The nanobody covered a largely nonpolar surface on an NlpC/P60 domain-containing protein from Pseudoclavibacter endophyticus, where a helix, several strands and their neighbouring loops came together. All structures and binding effects described here came from computation, not measurement.

Target sequence: MMGGGAGWACDEFTQAVYAQAGISLPRGVSAQAAGGTQTSNPQVGDLVVFSGHIGIYAGGNMMWDNPGYASSYVGWQNVYRSMDVIPGGYYFVTYR

Starting nanobody: EVQLVESGGGLVQAGGSLRLSCVASGIDISGHFLAWYRQPPGNERDWVATIFRDSTGYADSVKGRFTVSRDNAKNTLYLQMNSLEPEDTATYYCWDFANRIWGQGTLVTVSS

The predicted pose of the binder on its target:
């Protein structure tokens, strides 16, 4: 994906996508997580939250995210990757 | 009422092409985060392609063969499928993030 927060990664991607649904997410992983409801039964499009990272659940064990500064990605990214690539576990948050 | 309706599926020989359409009603999909998924027989629904604003993304298995596009005037999402393989056999669904809705699907069968 092109556009958006060069040098700002994961939370800017989720912010831009969620704006499509009329949901104005704040900056910050913790702030975005706190604004929703934790769920053990995610649907495609819910947030997946890690320590210091956030993405959009894509089904199965997969997400869409912007990996940010820690990668060679530049600009807006539509990266489809396993949620297991980020250590420390994860949980889901819904804004539904 | 918001609906997504897929069409264009059918039986095609390996190496062939099909174009799928997903017509939206009740919403304007311009710029939306939209996706194509597919569900092979007896398997889970797998991501195929995404379009968001001017950007697209593809599953590795379809890269170079499939193209997602959008016609805002027709409020329609497309999936152009070229060089089809038997492994592409599946029911194809479109999905809209903004409303969290799926279409009902269109079946693609690729024979060897």
């Amino acid at each position: 994906m092109m556009g958006g927060g060069a040098g700002w990664a994961c939370d800017e991607f989720t912010q831009a996508v969620y704006a499509q649904a009329g949901i104005s997410l704040p900056r910050g992983v913790s702030a975005q997580a706190a604004g929703g409801t934790q769920t053990s039964n995610p649907q495609v499009g819910d947030l997946v939250v890690f320590s210091g990272h956030i993405g959009i659940y894509a089904g199965g064990n997969m997400m869409w995210d912007n990996p940010g500064y820690a990668s060679s990605y530049v600009g807006w990214q539509n990266v489809y990757r396993s949620m297991d690539v980020i250590p420390g576990g994860y949980y889901f948050v819904t804004y539904r | 009422e918001v609906q997504l309706v897929e069409s264009g599926g059918g039986l095609v020989q390996a190496g062939g092409s099909l174009r799928l359409s997903c017509v939206a009603s009740g919403i304007d999909i311009s710029g939306h985060f939209l996706a194509w998924y597919r569900q092979p027989p007896g398997n889970e629904r797998d991501w195929v392609a995404t379009i968001f604003r001017d950007s697209t993304g593809y599953a590795d298995s379809v890269k170079g063969r499939f193209t997602v596009s959008r016609d805002n005037a027709k409020n329609t999402l497309y999936l152009q499928m070229n060089s089809l393989e038997p492994e592409d056999t599946a029911t194809y669904y479109c999905w809209d993030f903004a409303n969290r809705i799926w279409g009902q699907g269109t079946l693609v069968t690729v024979s060897s």

On the target, the helix supplied Val17, Tyr18 and Gln20, the strands Gly45, Ala58, Trp64 and Tyr80, and the loops Val44, Trp76 and Arg96. The binder met them with its three CDR loops and part of its framework. Numbering runs sequentially along each chain, without an antibody scheme. Each mutant was compared with the parent, the best design up to that point.

## Mutant 1: Phe97Thr

Phe97, in the binder's CDR3, lay against target Val17, Tyr18 and Gly45. The edit Phe97Thr was predicted to impair binding. Threonine reached only Val17, and the binder's Trp95 lost target Gly45, although its Ala98 gained target Ala21. A short, partly polar side chain seemed unable to span the space between helix and strand as the ring had.

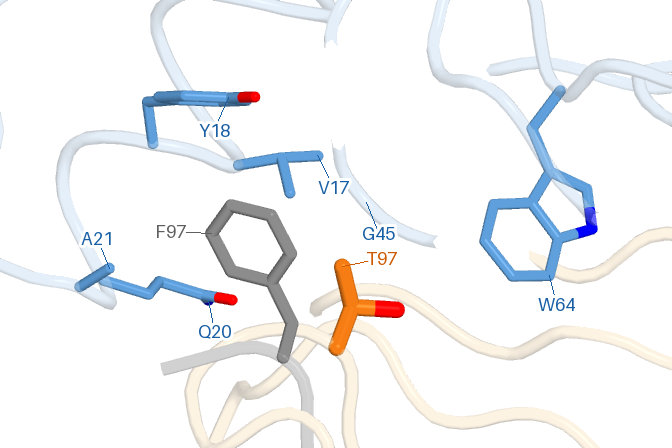
Phe97Thr near target Val17, Tyr18 and Gly45, with the old side chain gray, the new one orange and target residues blue. The close-ups each come from a single predicted structure, whose polar contacts are dashed; the discussion ignores those that don't recur across predictions.

## Mutant 2: Ser55Asn

Ser55, in CDR2, only grazed target Trp76. Per the model, binding after Ser55Asn moved neither up nor down, and the parent was retained. Asparagine rested more fully against Trp76, but this contact apparently added little by itself.

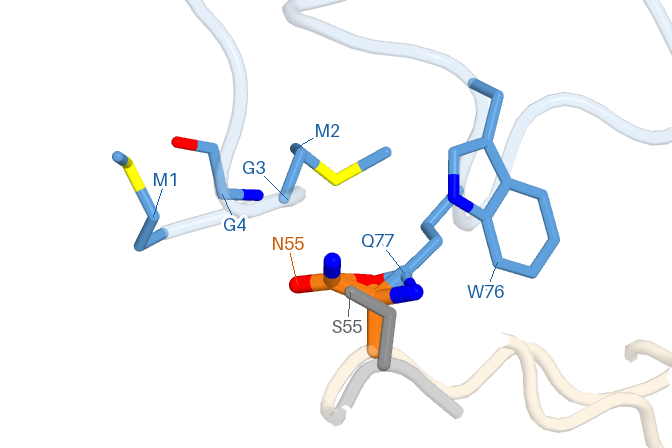
Ser55Asn beside target Trp76 and Gln77.

## Mutant 3: Trp95Val and Arg100Asn

Both edits fell in CDR3. Trp95 covered target Val44, Gly45 and Trp64. Arg100 hydrogen-bonded to target Tyr18 and the Gly45 backbone and formed a salt bridge with Asp46, while lying against the like-charged Arg96. With Trp95Val and Arg100Asn, the binder's predicted grip was loosened.

Val95 made no lasting contact, and Asn100 hydrogen-bonded to target Gln43 and leaned on Arg96. The binder's Phe97 left its usual partners for target Val44 and Trp64, as if drawn toward the space the tryptophan had vacated. The cost could not be divided between the edits.

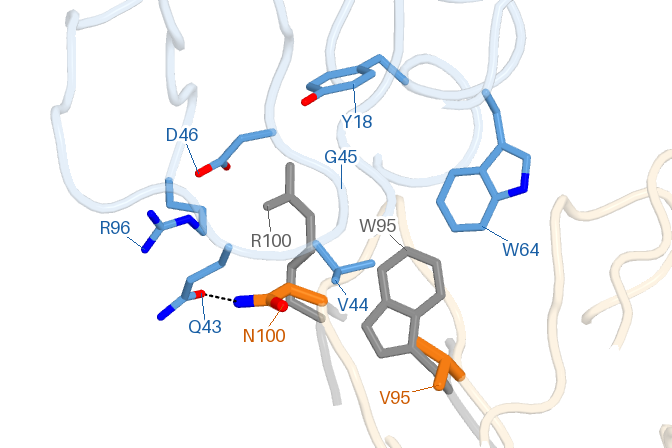
Trp95Val and Arg100Asn with target Tyr18, Val44, Gly45, Asp46, Trp64 and Arg96.

## Mutant 4: His32Tyr and Phe33Met

In CDR1, His32 brushed target Gln20, and Phe33 sat against target Val17 and Trp64. One would have expected the His32Tyr/Phe33Met mutant to bind far more weakly than the parent. It could not be placed reliably on the target. Flexible methionine may have been a poor substitute for a flat ring, though the bulkier tyrosine could also have interfered.

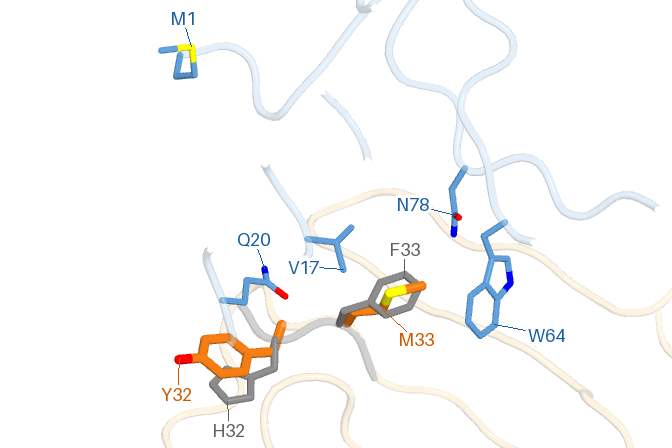
His32Tyr and Phe33Met near target Val17, Gln20 and Trp64.

## Mutant 5: Phe33Ser and Phe97Met

The binder's Phe33 and Phe97 shared target Val17, the former also touching Trp64 and the latter Tyr18 and Gly45. Phe33Ser with Phe97Met was predicted to impair binding severely. No trustworthy complex emerged, perhaps because removing both rings dismantled the nonpolar cluster around Val17.

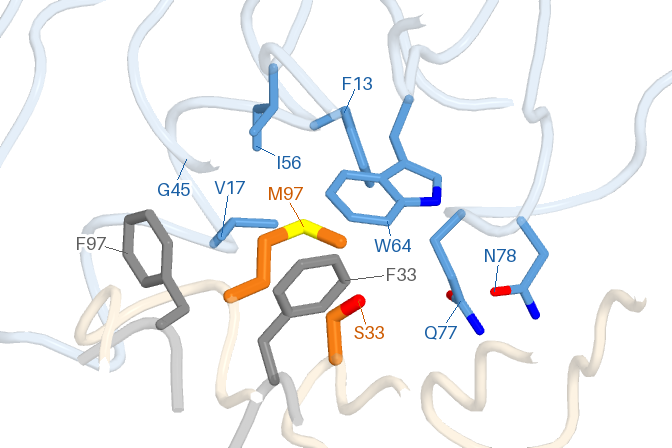
Phe33Ser and Phe97Met near target Val17, Gly45 and Trp64.

## Mutant 6: Phe33Ile and Trp95Ile

The binder's Phe33 and Trp95 both bordered target Trp64, and between them also covered Val17, Val44 and Gly45. Per the model, binding after Phe33Ile and Trp95Ile moved sharply downward, and the binder's position became uncertain. Isoleucine is strongly hydrophobic, so nonpolar character alone was evidently insufficient. Aromatic size or shape probably mattered at one or both positions.

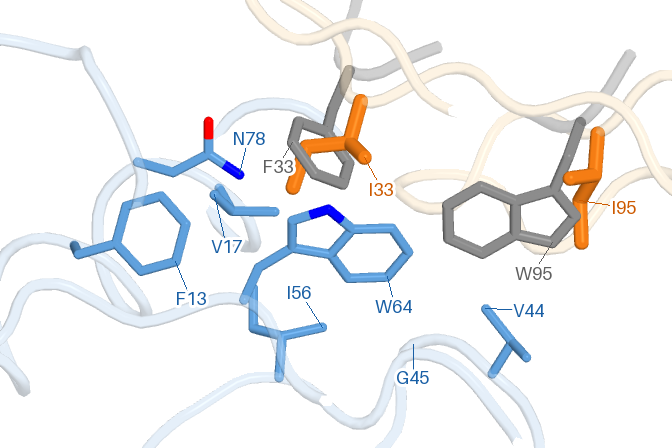
Phe33Ile and Trp95Ile near target Val17, Val44, Gly45 and Trp64.

## Mutant 7: Ser55Arg

Ser55Arg put a long, charged side chain where the binder's serine had skimmed target Trp76. The binder's modelled grip was kept about as it was, and the parent stayed. Arginine lay along Trp76 and hydrogen-bonded to the backbone of target Val74. Elsewhere, binder Tyr37 gained target Val44, while binder Arg100 lost its hydrogen bond to target Gly45. These changes may have cancelled, or simply counted for little.

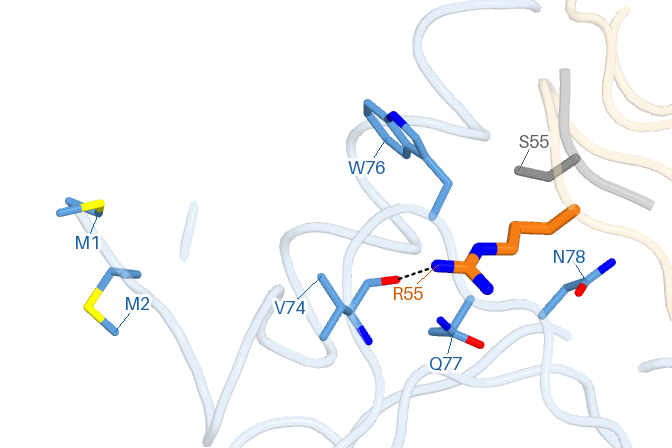
Ser55Arg beside target Val74 and Trp76.

## Mutant 8: His32Lys and Ser55Asn

The binder's His32 and Ser55 made only glancing contact with target Gln20 and Trp76, respectively. One would have expected the His32Lys/Ser55Asn mutant to bind more tightly, and it became the parent.

Lys32 settled against Gln20 and Asn55 against Trp76, while binder Ala98 shifted from target Gln20 to Ala21. Because Ser55Asn alone had been neutral, the gain probably required the lysine, alone or together with the asparagine. Its long, flexible chain may have fitted alongside the glutamine better than a ring did.

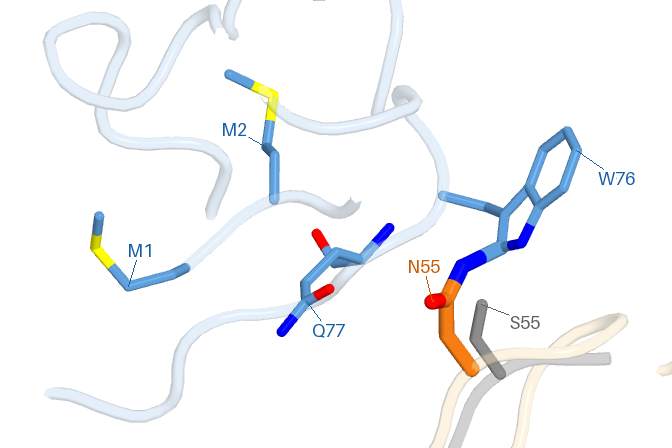
Ser55Asn, one of this mutant's edits, beside target Trp76 and Gln77.

## Mutant 9: Arg100Ser

The binder's Arg100 still had its hydrogen bonds to target Tyr18 and Gly45, its salt bridge to Asp46 and its closeness to Arg96. Arg100Ser made essentially no difference to predicted binding, and it was not kept.

Serine retained only a faint contact with Arg96, and binder Ala98 lost target Ala21. The arginine's bonds may have been offset by charge repulsion and the cost of shedding water. This tolerance also cast suspicion on Trp95Val in mutant 3, although position 100 had been asparagine there.

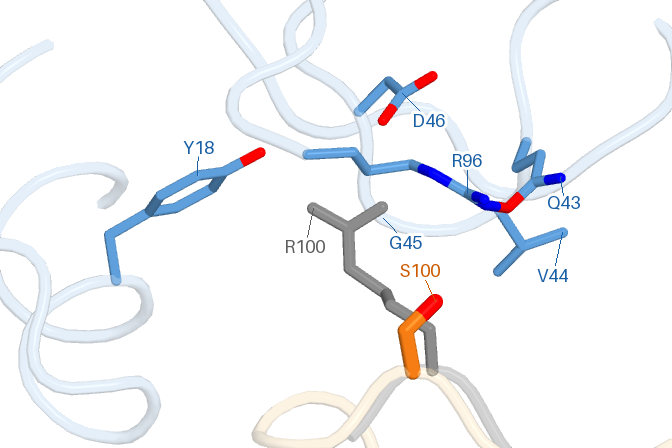
Arg100Ser with target Tyr18, Gly45, Asp46 and Arg96.

## Mutant 10: Asp54Ser and Asn55Arg

In CDR2, Asp54 had no lasting contact with the target, and Asn55 rested on target Trp76. Per the model, binding after Asp54Ser and Asn55Arg moved downward.

Ser54 also stayed clear of the target. Arg55 turned from Trp76 toward target Met2, Gly4 and Trp8, hydrogen-bonding to the Gly4 backbone. The glycine-rich N-terminus may have offered an unsteady hold. Arginine had been tolerated in mutant 7, however, so the loss of the aspartate or the combination could have been responsible.

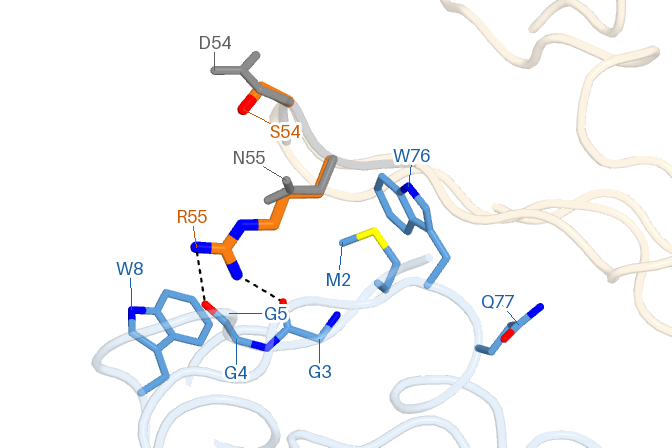
Asp54Ser and Asn55Arg near target Met2, Gly4, Trp8 and Trp76.

## Mutant 11: Phe52His and Asp54Asn

Phe52, in CDR2, touched target Ala16, Val17, Gln20 and Trp76, whereas Asp54 had no steady partner. With Phe52His and Asp54Asn, the binder's computed grip was loosened.

His52 kept Gln20 and Trp76, and Asn54 remained out of contact. Binder Phe33 and Tyr37 gained target Trp76 and Val44, respectively. A polar ring may have suited this nonpolar spot poorly, but this mutant, like the previous one, had also lost Asp54, which might have supported the loop.

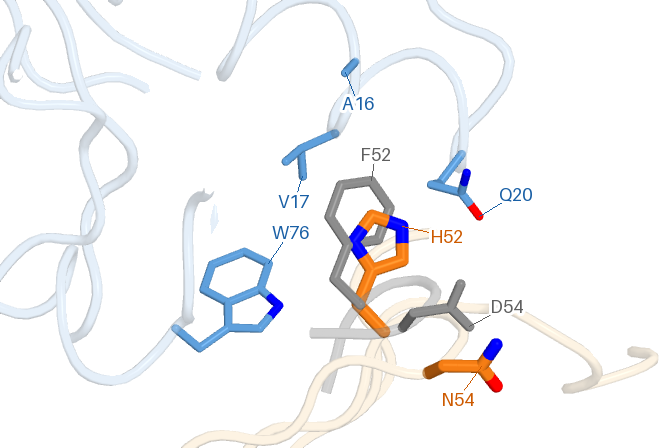
Phe52His and Asp54Asn near target Ala16, Val17, Gln20 and Trp76.

## Mutant 12: Phe33Ser

The binder's Phe33 lay against target Val17 and Trp64, and its backbone hydrogen-bonded to target Gln20. One would have expected the Phe33Ser mutant to bind far more weakly than the parent. It had no dependable placement on the target. This single edit isolated position 33 and suggested that its ring was an anchor, filling a nonpolar space that a small hydroxyl side chain could not.

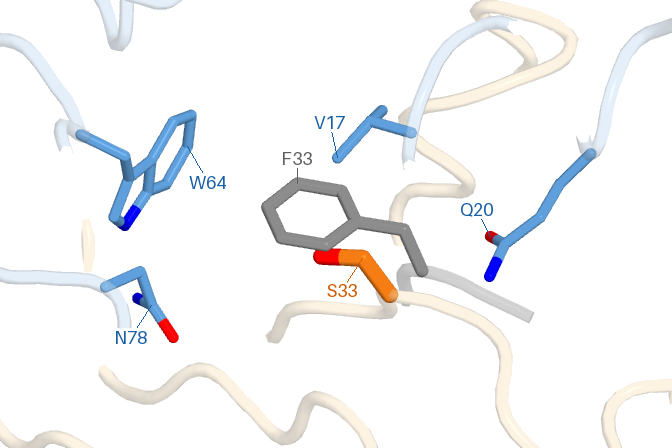
Phe33Ser near target Val17, Gln20 and Trp64.

## Mutant 13: Phe52Leu and Arg100Ser

The binder's Phe52 reached from target Ala16, Val17 and Gln20 to Trp76, and its Arg100 made the polar network around target Tyr18, Gly45 and Asp46. Phe52Leu with Arg100Ser was predicted to improve binding, and both edits passed into the new parent.

Leu52 kept only Trp76, Ser100 grazed target Gln43 and Val44, and binder Tyr37 gained Val44. Since Arg100Ser alone had been neutral, the comparison pointed to leucine, at least alongside Ser100. The lost contacts did not explain a gain. Possibly a smaller side chain that remained nonpolar, unlike histidine, let the binder seat more comfortably.

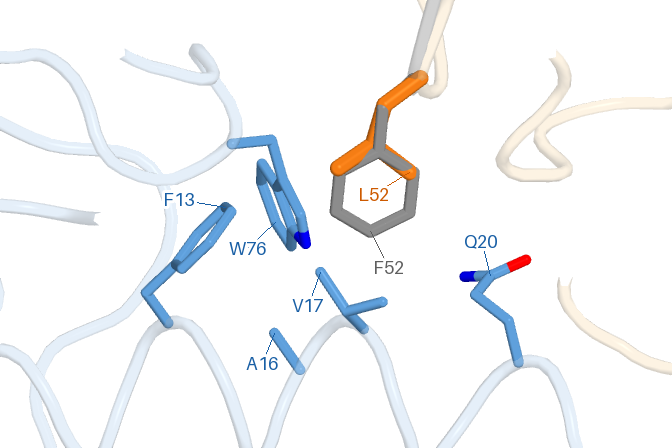
Phe52Leu, one of this mutant's edits, near target Ala16, Val17, Gln20 and Trp76.

## Mutant 14: Phe97Gly

The binder's Phe97 continued to bridge target Val17, Tyr18 and Gly45. Per the model, binding after Phe97Gly moved steeply downward, and no credible binding orientation remained. Removing the side chain presumably left a cavity and made CDR3 more flexible. As with threonine, the result argued for a large nonpolar group here.

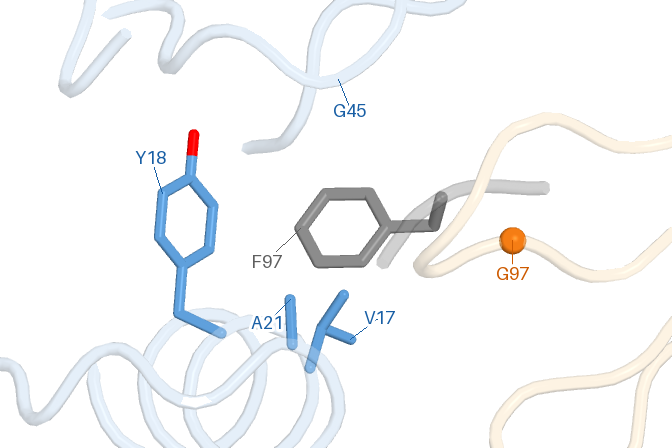
Phe97Gly near target Val17, Tyr18 and Gly45.

## Mutant 15: Gly31Asp and Phe33Arg

In CDR1, Gly31 lightly touched target Gln20, and Phe33 contacted target Val17 and Trp64. With Gly31Asp and Phe33Arg, the binder's predicted grip was greatly loosened, and the structure of the complex was left in doubt. Placing a charge in the nonpolar site of Phe33 was a plausible cause, although the aspartate's share was unknown.

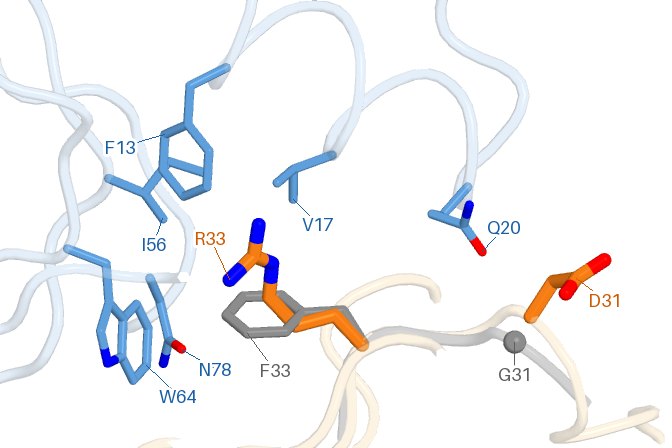
Gly31Asp and Phe33Arg, laid onto the parent's pose, near target Val17, Gln20 and Trp64.

## Mutant 16: Leu52Ile and Phe97Gly

The binder's Leu52 leaned on target Trp76, and its Phe97 on target Val17, Tyr18 and Gly45. One would have expected the Leu52Ile/Phe97Gly mutant to bind much more weakly than the parent. Its position on the target could not be settled. Phe97Gly alone had done the same, so little was learned about isoleucine except that it offered no rescue.

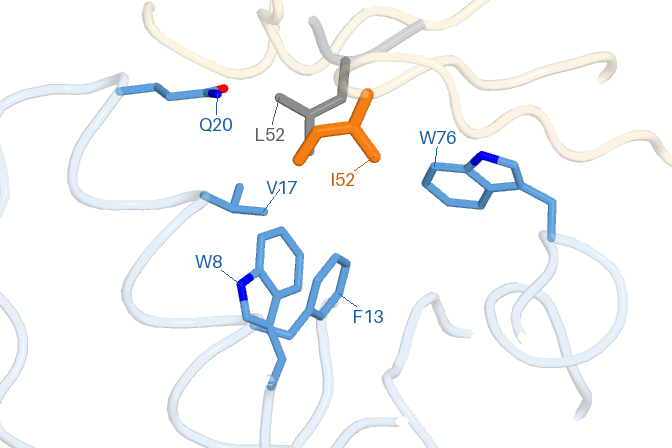
Leu52Ile, one of this mutant's edits, near target Val17, Gln20 and Trp76.

## Mutant 17: Leu34Met

Leu34 followed Phe33 in CDR1 and made no steady contact with the target. Leu34Met was predicted to improve binding, and the mutant became the parent. Methionine made no such contact either, so the interface offered no direct explanation. This position usually points into a nanobody's core, where altered packing might have adjusted the support for CDR1.

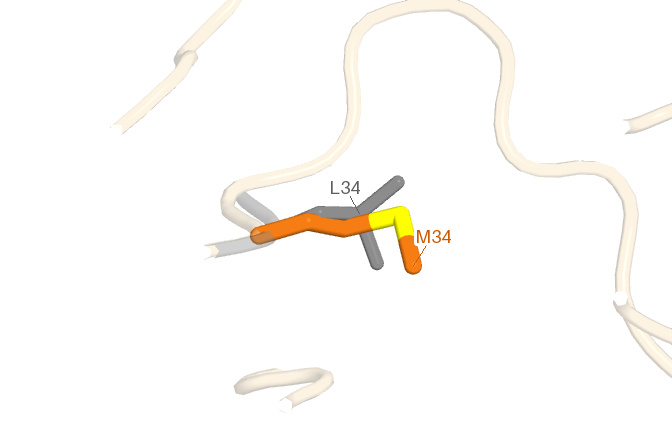
Leu34Met, with no target residue close enough to be drawn.

## Mutant 18: Gly31Thr and Ala98Gln

The backbone of the binder's Gly31 hydrogen-bonded to target Gln20, and Ala98, in CDR3, brushed target Gln20 and Ala21. Per the model, binding after Gly31Thr and Ala98Gln moved far downward.

Both new residues kept the old contacts. Elsewhere, binder Thr50 exchanged packing against target Trp64 for a hydrogen bond, Asn55 lost target Gln77, and Ser100 lost a hydrogen bond to target Arg96. These shifts hardly explained so large a drop. Threonine may have strained a backbone shape that needed glycine, or glutamine may have crowded the helix.

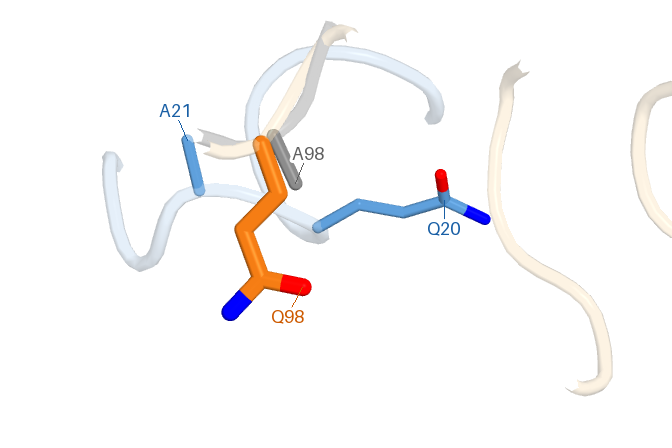
Ala98Gln, one of this mutant's edits, beside target Gln20 and Ala21.

## Mutant 19: Asp28Thr and Leu52Phe

Asp28, in CDR1, had no lasting contact with the target, and the binder's Leu52 rested on target Trp76. With Asp28Thr and Leu52Phe, the binder's modelled grip was loosened.

Thr28 remained out of contact. The restored Phe52 lay against target Phe13, Ala16, Val17 and Gln20 instead of Trp76, and binder Thr50 gained a hydrogen bond to target Trp64. The result agreed with a preference for leucine at position 52, although an effect of Asp28Thr could not be excluded.

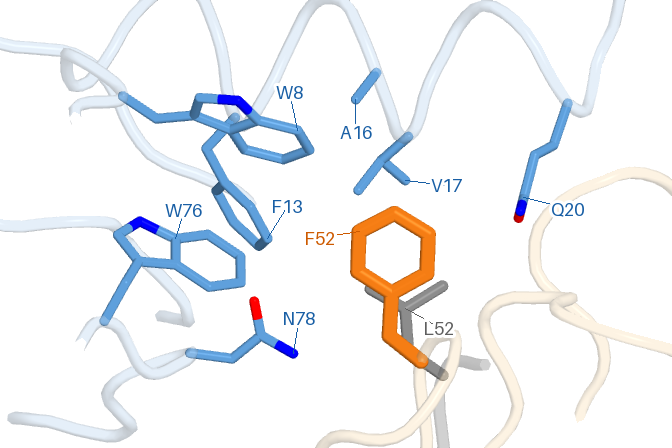
Leu52Phe, one of this mutant's edits, near target Phe13, Ala16, Val17, Gln20 and Trp76.

## The resulting design

The best design was mutant 17, which carried His32Lys, Leu34Met, Phe52Leu, Ser55Asn and Arg100Ser. It was predicted to bind far better than the starting nanobody, with a confidently modelled interface.

Final sequence: EVQLVESGGGLVQAGGSLRLSCVASGIDISGKFMAWYRQPPGNERDWVATILRDNTGYADSVKGRFTVSRDNAKNTLYLQMNSLEPEDTATYYCWDFANSIWGQGTLVTVSS

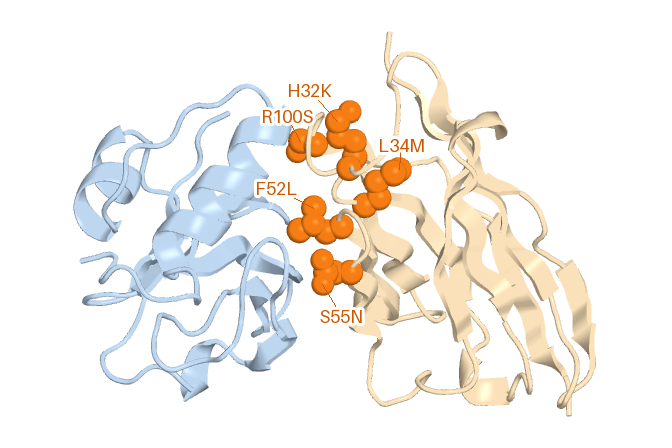
The final complex, with the target pale blue, the binder pale orange and side chains that differ from the start as orange spheres.

## What the target wanted

The predictions favored an aromatic centre on the binder: Phe33 against target Val17 and Trp64, Phe97 against Val17, Tyr18 and Gly45, and, on less direct evidence, Trp95 over Val44, Gly45 and Trp64. Framework residues Tyr37, Trp47 and Trp102 extended this surface over target Val44, Trp64 and Tyr80, but were never edited.

Around that centre, the predictions favored Lys32 beside target Gln20, a medium-sized nonpolar Leu52 against target Trp76, and Met34 behind the interface. Positions 55 and 100 were more permissive: asparagine served near target Trp76 and serine near target Arg96, and the salt bridge to target Asp46 was dispensable.

The predictions weighed most clearly against shrinking the binder's Phe33 or Phe97, and every mutant that replaced any of the central aromatics fared worse. With less certainty, since the edits came in pairs, they also discouraged enlarging Gly31 and Ala98 or replacing Asp54. Filling the nonpolar centre with rings of the proper shape appeared to matter more than adding contacts at its edge.